# Mutating a minibinder against a YcgL domain-containing protein

The target was the YcgL domain-containing protein WN56_02940, from Gammaproteobacteria.

Target sequence: MYCAIYRSKKKEGTYLYLAEKDKFDDVPEALMNSFGQPEFAMMINLDKRDKLAVVDINKVKQSLQSDGFFVQLPPPPDAALQAIRNKNEKL

Starting binder sequence: NEEEEERIFLKNKSELLERFKKVIKEEKGDDSEEIIEDMADFIEWADSIKQLINAMYAYVYITGLDAKRLLKKLEKAIEEMLKENQ

The predicted pose of the binder on its target:
């Protein structure tokens, strides 16, 4: 199962997964307004791996099949610390 | 000279992939094959260096790959390819 992944420049750490590249029709308008203009990041094959770093890969697959999209929110309540670590890794 | 760099990138994707393969094999050894396949796709589809870098960083973030050193070395390979093809 391939999907297209888009980064939100407006909401750091938020990603949008689509079942088909550039097919935003199934994404609620309110979600797209909150997400901002999507920045395409990559196509990825979810069947090549058993897990993802932050979200449950099986929930992602189910959402793509049922809704055509999945939204990855930023990490849990320690998000400030995670953001600092991610910034340091870019250095 | 961003316009010149984008032109060199688009013209030299095969060379960039070969540089990427060398770096990835050195850093990840037996685990390199899947990463190389994914990077080849990113290079092929990218219309700009910014798009390629975005894909590389998102890939590491989404997959959880421990690749901080790898990403820096791949960025250096991009810079070296640009410099050598001016």
């Amino acid at each position: 199962m391939y999907c297209a992944i888009y980064r939100s420049k407006k909401k750091e750490g938020t990603y949008l997964y689509l079942a088909e590249k550039d097919k935003f029709d199934d994404v609620p308008e309110a979600l797209m307004n909150s997400f901002g203009q999507p920045e395409f990041a990559m196509m990825i094959n979810l069947d090549k791996r058993d897990k993802l770093a932050v979200v449950d890969i099986n929930k992602v697959k189910q959402s793509l099949q049922s809704d055509g999209f999945f939204v990855q929110l930023p990490p849990p309540p320690d998000a400030a610390l995670q953001a600092i670590r991610n910034k340091n890794e870019k250095l | 000279n961003e316009e010149e760099e984008e032109r060199i990138f688009l013209k030299n994707k095969s060379e960039l992939l070969e540089r990427f393969k060398k770096v990835i094999k050195e850093e990840k050894g037996d685990d390199s094959e899947e990463i190389i396949e994914d990077m080849a796709d990113f290079i092929e589809w990218a219309d700009s260096i910014k798009q390629l870098i975005n894909a590389m960083y998102a890939y590491v973030y989404i997959t959880g790959l421990d690749a901080k050193r790898l990403l820096k070395k791949l960025e250096k390979a991009i810079e070296e390819m640009l410099k050598e093809n001016q």

All structures and outcomes here were predicted by computation and judged at the binding interface, not measured.

## 1. Lysine 72 to arginine

Binder Lys72, in helix 4, had no stable contact with the target. Arginine was predicted to be tolerated, without benefit, so the starting sequence remained the working design. Arg72 found no steady partner either, probably explaining the indifference.

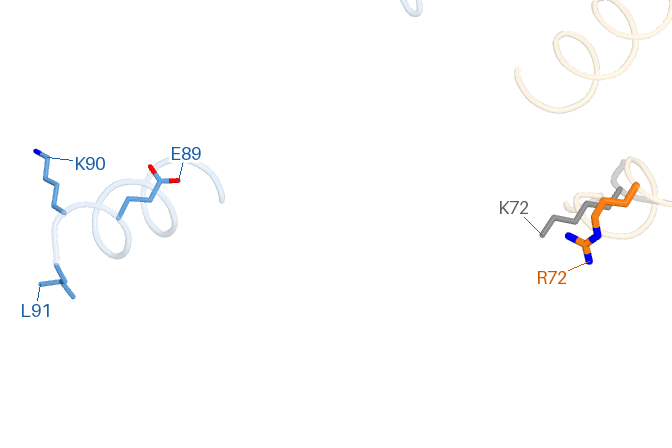
Lysine 72 (gray, the old side chain) to arginine (orange, the new), with target Glu89, Lys90 and Leu91 in blue. Only one of the repeated predictions is pictured each time, with dashes for its possible hydrogen bonds; the description keeps to bonds found in a majority of the models.

## 2. Threonine 63 to glutamate

Binder Thr63, in helix 3, rested against target Arg49. The mutation came out behind in the prediction and was dropped. The variant could not be placed reliably, leaving the cause unclear, but a nearby arginine was evidently not enough to favor an acid.

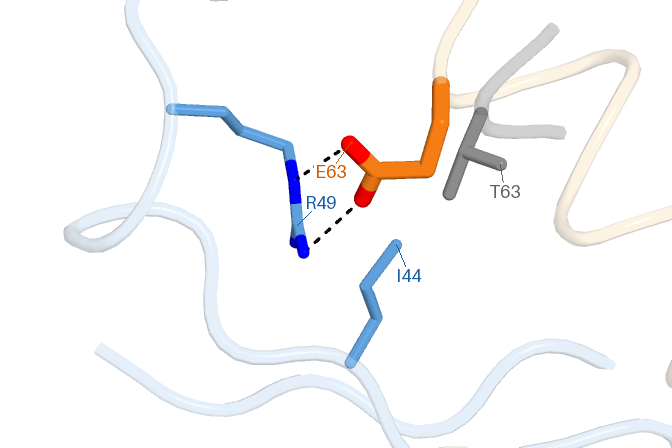
Threonine 63 to glutamate, with target Ile44 and Arg49.

## 3. Glutamate 34 to phenylalanine

In binder helix 2, Glu34 formed a salt bridge with target Arg49. Predicted affinity held about level, and the working design stood. Phe34 made no lasting contact, which suggested that this bridge contributed little.

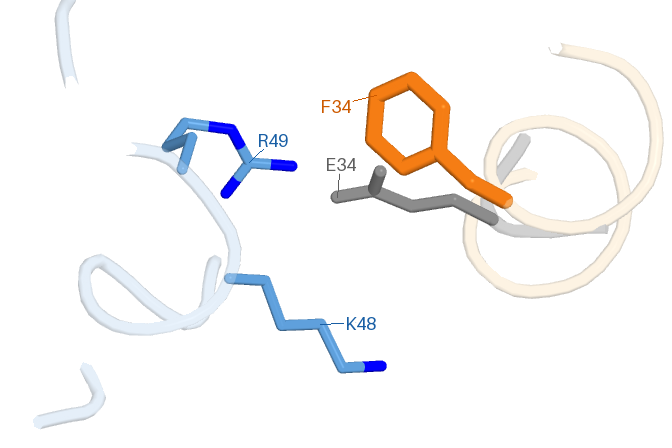
Glutamate 34 to phenylalanine, with target Lys48 and Arg49.

## 4. Aspartate 38 to glutamate

Binder Asp38, one turn along helix 2, only grazed target Lys48 and Arg49. The variant was less likely to bind, by the model, and was discarded. Its placement was uncertain, but since the charge was unchanged, the extra length may have been the problem.

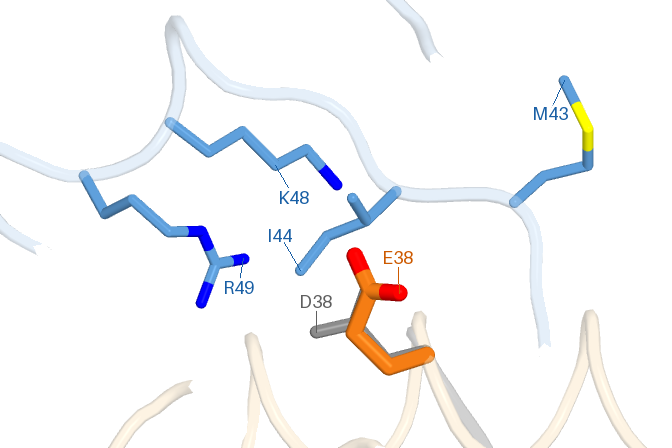
Aspartate 38 to glutamate, overlaid on the earlier design's pose, with target Lys48 and Arg49.

## 5. Alanine 58 to isoleucine

Binder Ala58, in helix 3, lay against target Tyr15. Predicted affinity rose, and the mutation entered the working design.

Ile58 reached target Arg7, Ala41 and Met42 as well as Tyr15, so the larger hydrophobic side chain probably filled space that alanine had left empty. Elsewhere, binder Asp41 gained a hydrogen bond to target Tyr2, and binder Trp45 and Tyr61 met target Phe40 and Val54, respectively. Binder Asn54 lost its hydrogen bond to target Glu39.

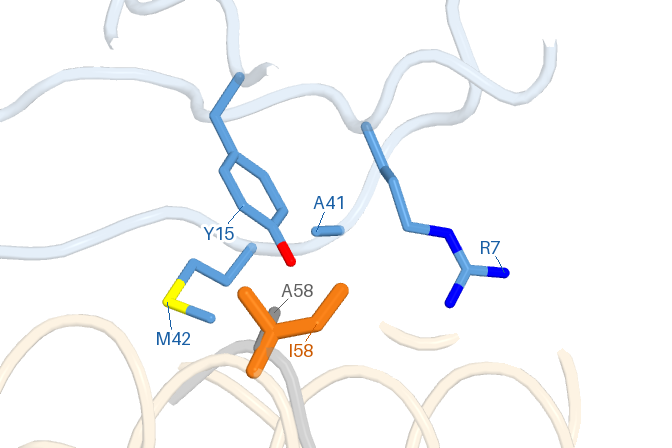
Alanine 58 to isoleucine, with target Arg7, Tyr15, Ala41 and Met42.

## 6. Glycine 64 to threonine

Gly64, in the binder loop after helix 3, brushed target Ala53. Threonine was predicted to be severely damaging and was rejected. No dependable complex emerged. The loop may need glycine's small size or the unusual backbone angles it allows.

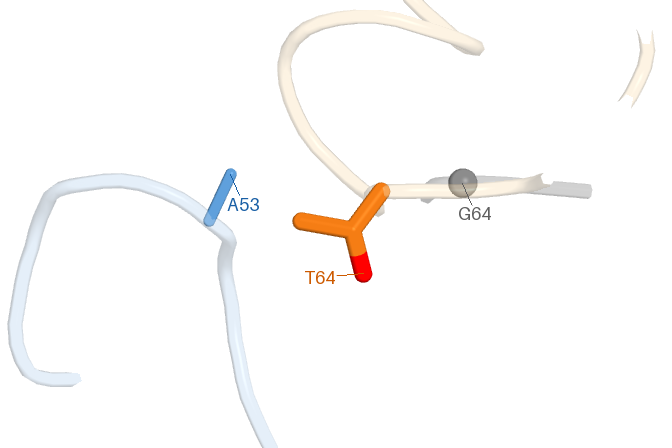
Glycine 64 to threonine, with target Ala53.

## 7. Aspartate 38 to methionine

By this round, binder Asp38 formed a salt bridge with target Arg49. Predicted affinity fell with methionine, so aspartate stayed.

Met38 leaned on target Met42 instead. Binder Asp41 lost its hydrogen bond to target Tyr2, and binder Trp45 left target Lys21 and Met43. New contacts from helix 3 to target Ile84, Lys87 and Leu91 apparently did not repay these losses and the broken bridge.

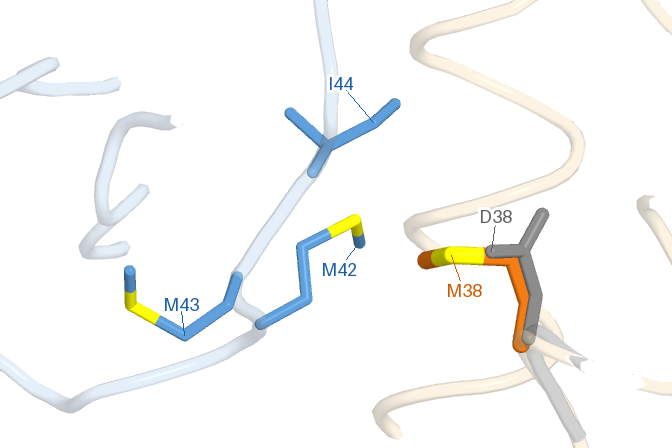
Aspartate 38 to methionine, with the old binder overlaid on the new pose beside target Met42, Met43 and Ile44.

## 8. Alanine 55 to glutamate

Binder Ala55, in helix 3, made light contact with target Ala41 and Met42. The variant came out far behind in the prediction and was abandoned. It had no trustworthy pose, but a long, charged side chain plausibly fitted poorly beside these nonpolar residues.

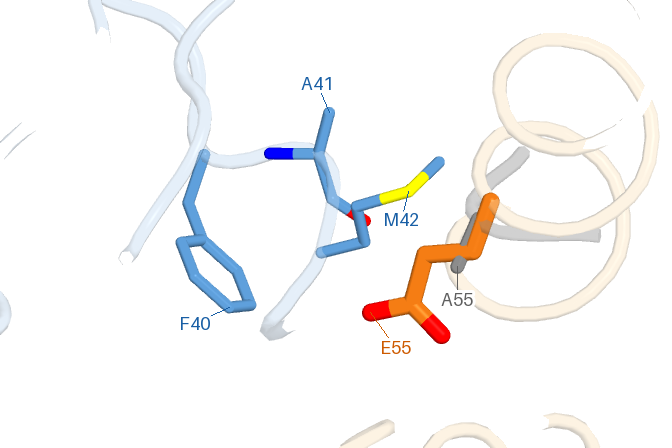
Alanine 55 to glutamate, with target Phe40, Ala41 and Met42.

## 9. Phenylalanine 42 to isoleucine

Binder Phe42, in helix 2, pressed against target Met42. Isoleucine was predicted to be advantageous and joined the working design. Ile42 kept the same partner. It may have fitted the methionine more comfortably than the ring did, though the contacts alone did not explain the gain.

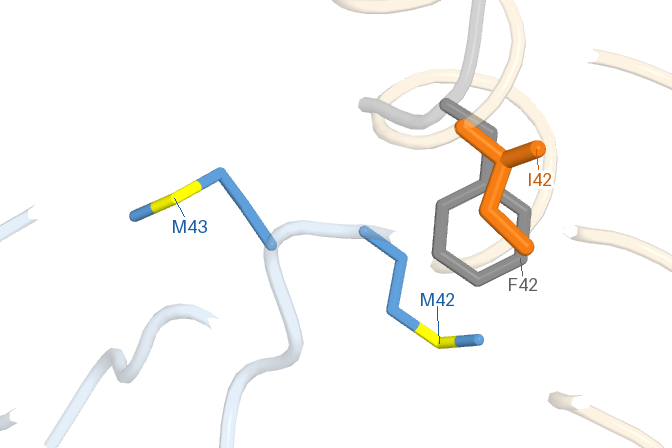
Phenylalanine 42 to isoleucine, with target Met42 and Met43.

## 10. Asparagine 54 to aspartate

Binder Asn54, in helix 3, scarcely reached target Arg7. The variant was more likely to bind, by the model, and became the working design.

Asp54 settled against target Arg7 and formed a salt bridge, adding charge with little change of shape. That attraction seemingly outweighed two new like-charge pairings: binder Asp54 near target Glu39, and binder Lys50 near target Arg7.

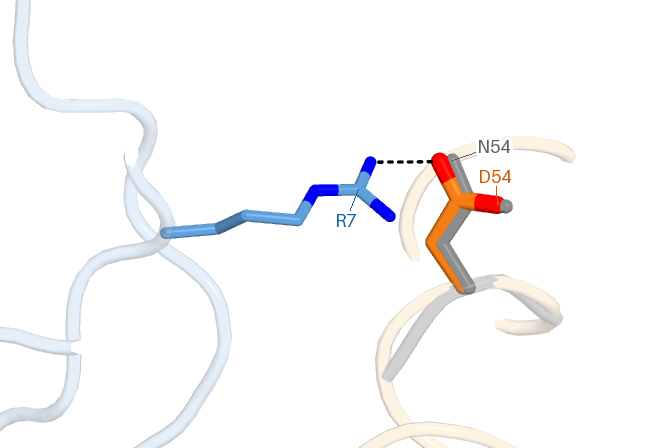
Asparagine 54 to aspartate, with target Arg7.

## 11. Tryptophan 45 to tyrosine

Binder Trp45, in helix 2, lay across target Lys21, Phe40 and Met43. Predicted affinity hardly moved, and the mutation was not taken up in this round. Tyr45 touched the same residues, suggesting that either aromatic ring could cover the patch.

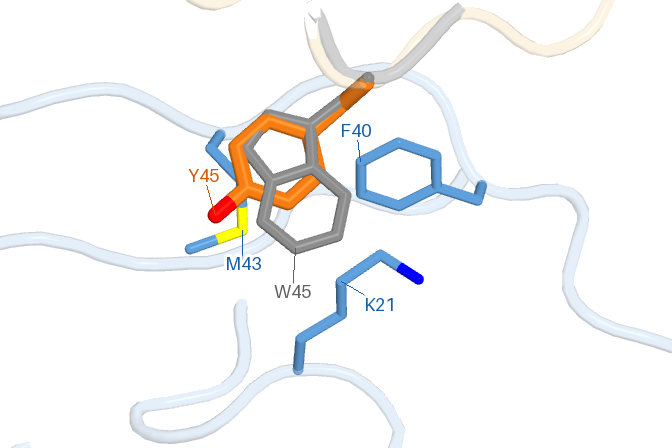
Tryptophan 45 to tyrosine, with target Lys21, Phe40 and Met43.

## 12. Aspartate 41 to methionine

Binder Asp41, in helix 2, sat against target Tyr2 and hydrogen-bonded to it. Methionine was predicted to be damaging and was set aside. Met41 contacted target Met43 instead, apparently a poor exchange for a carboxylate well suited to accepting a hydrogen bond.

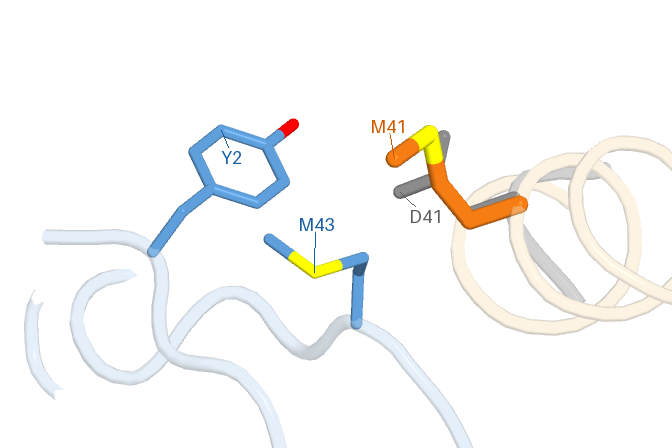
Aspartate 41 to methionine, with target Tyr2 and Met43.

## 13. Glutamate 34 to arginine and aspartate 38 to valine

Both binder acids formed salt bridges with target Arg49, and Glu34 also touched target Lys48. Predicted affinity fell sharply, and neither mutation was kept.

Arg34 paired with target Asp50 and hydrogen-bonded to the backbone of target Asn45, while Val38 had no steady partner. Binder Glu37 lost its bridge to target Lys48, and packing against target Tyr2 and Val54 was lost too. Making this stretch more positive beside two basic target residues probably unsettled the interface, though neither mutation could be blamed alone.

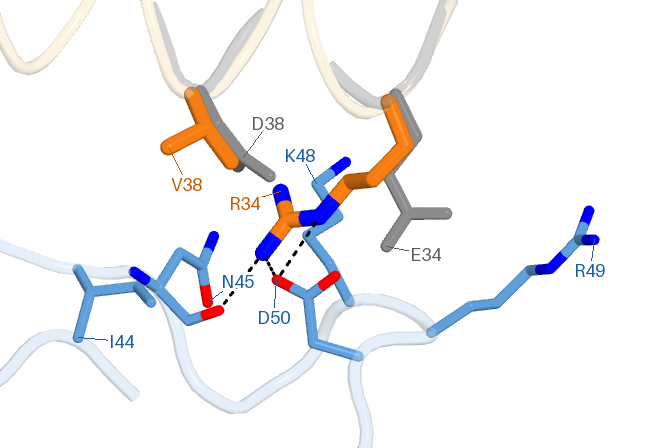
Glutamate 34 to arginine and aspartate 38 to valine, with the old binder overlaid on the new pose beside target Asn45, Lys48, Arg49 and Asp50.

## 14. Leucine 17 to phenylalanine and tryptophan 45 to tyrosine

Binder Leu17, in helix 1, had no regular target contact, while Trp45 covered target Lys21, Phe40 and Met43. The pair came out about even in the prediction and was not adopted. Phe17 remained unengaged and Tyr45 kept the same partners, consistent with an unchanged interface.

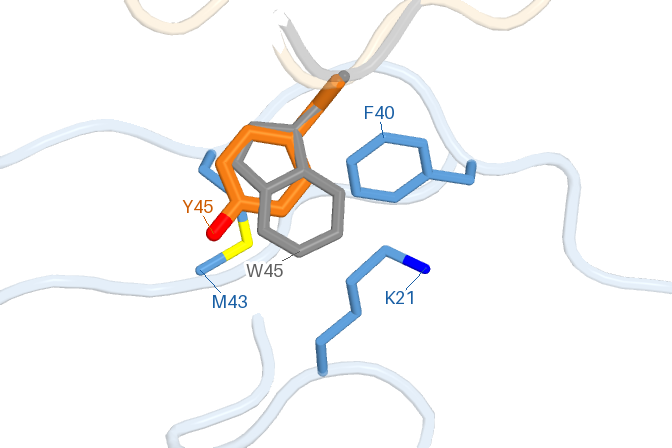
Tryptophan 45 to tyrosine, beside target Lys21, Phe40 and Met43.

## 15. Lysine 72 to arginine

Binder Lys72 still lacked a stable target partner. Arginine left predicted affinity essentially unchanged, and lysine stayed. As in round 1, Arg72 made no steady contact, so the position appeared to lie outside the interface.

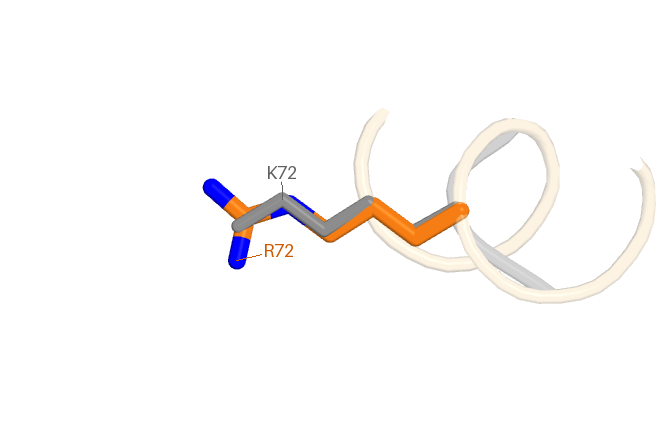
Lysine 72 to arginine, with no target residue near enough to draw.

## 16. Isoleucine 58 to histidine and glycine 64 to lysine

Binder Ile58 nestled against target Arg7, Tyr15 and Met42, and binder Gly64 skimmed target Ala53. The variant was far less likely to bind, by the model, and was rejected.

It could not be positioned with confidence. A polar ring at a largely hydrophobic site, the loss of the loop glycine as in round 6, or both could have been responsible.

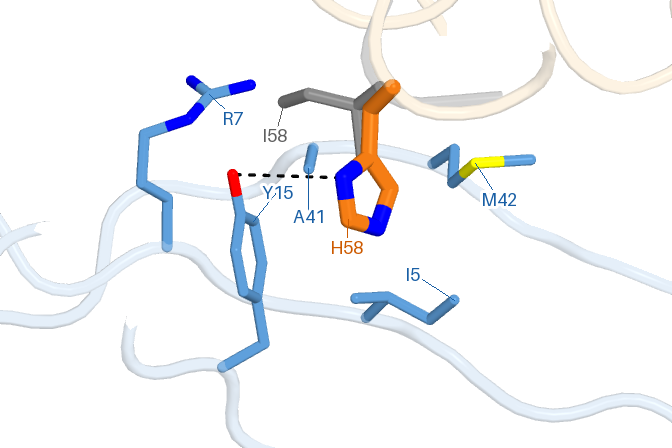
Isoleucine 58 to histidine, with target Ile5, Arg7, Tyr15, Ala41 and Met42.

## 17. Tyrosine 61 to histidine

Binder Tyr61, in helix 3, spanned target Tyr15 and Val54. Histidine came out behind in the prediction, so tyrosine remained. His61 retained only the contact with target Tyr15, suggesting that the smaller, more polar ring covered this surface less well.

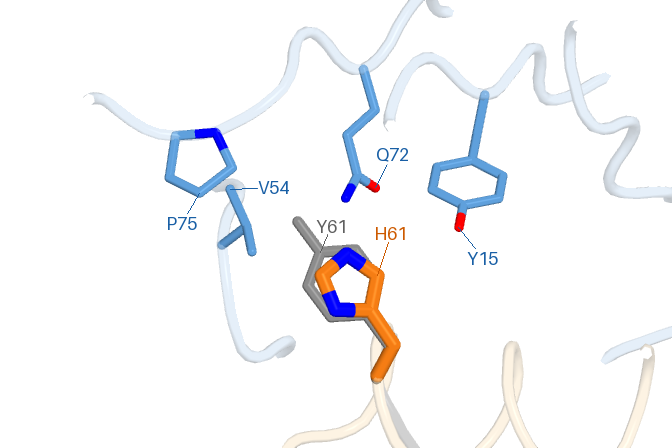
Tyrosine 61 to histidine, with target Tyr15, Val54, Gln72 and Pro75.

## 18. Glutamate 34 to leucine and tryptophan 45 to tyrosine

Binder Glu34 touched target Lys48 and bridged to Arg49, while binder Trp45 rested on target Lys21, Phe40 and Met43. Predicted affinity rose, and both mutations entered the working design.

Leu34 gave up the salt bridge but lay against both basic residues, perhaps along their hydrocarbon stems, where Phe34 had found no hold in an earlier design. Tyr45 kept its predecessor's partners. Because tyrosine alone had been neutral in round 11, leucine was the likelier source of the gain, although the two may have cooperated.

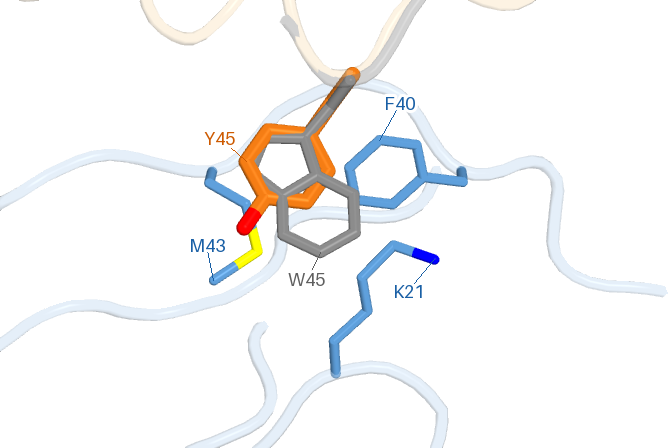
Tryptophan 45 to tyrosine, shown with target Lys21, Phe40 and Met43.

## 19. Glutamine 51 to tyrosine

Binder Gln51, in helix 3, made only glancing contact with target Phe40. Tyrosine was predicted to be damaging and was dropped.

Tyr51 lay against target Phe40 and hydrogen-bonded to the backbone there and at Ala41, while binder Ile62 gained contact with target Ile5. However, binder Asp41 lost its hydrogen bond to target Tyr2. That loss may have outweighed the additions, but the contacts did not settle the matter.

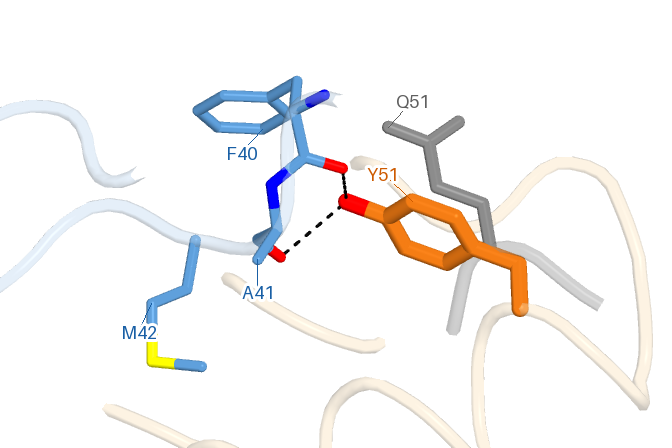
Glutamine 51 to tyrosine, with target Phe40, Ala41 and Met42.

## The final design

The best design was the one from round 18, carrying Leu34, Ile42, Tyr45, Asp54 and Ile58. It came out far ahead of the start in the prediction, with a confidently modelled interface.

Final binder sequence: NEEEEERIFLKNKSELLERFKKVIKEEKGDDSELIIEDMADIIEYADSIKQLIDAMYIYVYITGLDAKRLLKKLEKAIEEMLKENQ

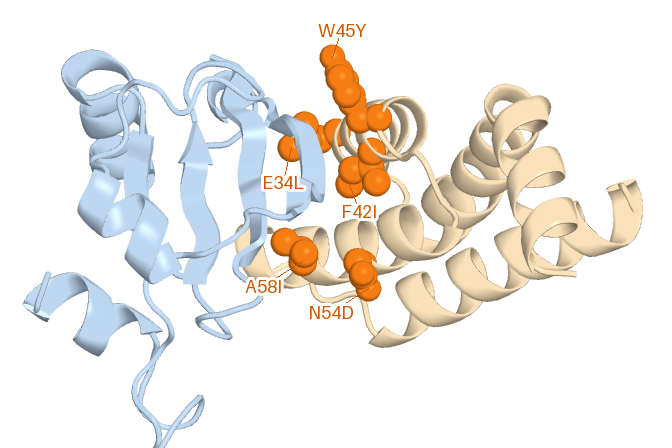
The whole final complex, with the target pale blue, the binder pale orange and the side chains that differ from the start as orange spheres.

## What this target wanted from a binder

The predictions favored a hydrophobic center built from binder helices 2 and 3. Isoleucine suited position 58, against target Arg7, Tyr15, Ala41 and Met42, and also position 42, against target Met42. Large aromatics lay around it: tyrosine or tryptophan at 45 over target Lys21, Phe40 and Met43, and tyrosine at 61 across target Tyr15 and Val54. Binder Tyr59 touched target Met42 and Ile44, and binder Ile62 shared a backbone hydrogen bond with target Ala53, though neither position was varied.

For polar contacts, the predictions favored short acids: binder Asp54 with target Arg7, Asp38 with target Arg49, and Asp41 with target Tyr2. The untested binder Glu37 added a bridge to target Lys48. Position 34 did not need a charge and did best as leucine, alongside Tyr45.

The predictions argued against replacing binder Asp38, Asp41 or Gly64, placing glutamate at 55 or 63, shrinking Tyr61 to histidine, or putting tyrosine at 51. Mutations away from the interface made little difference, and the designs that fared best by the model adjusted their packing while keeping the acidic partners of target Tyr2 and Arg49 at positions 41 and 38.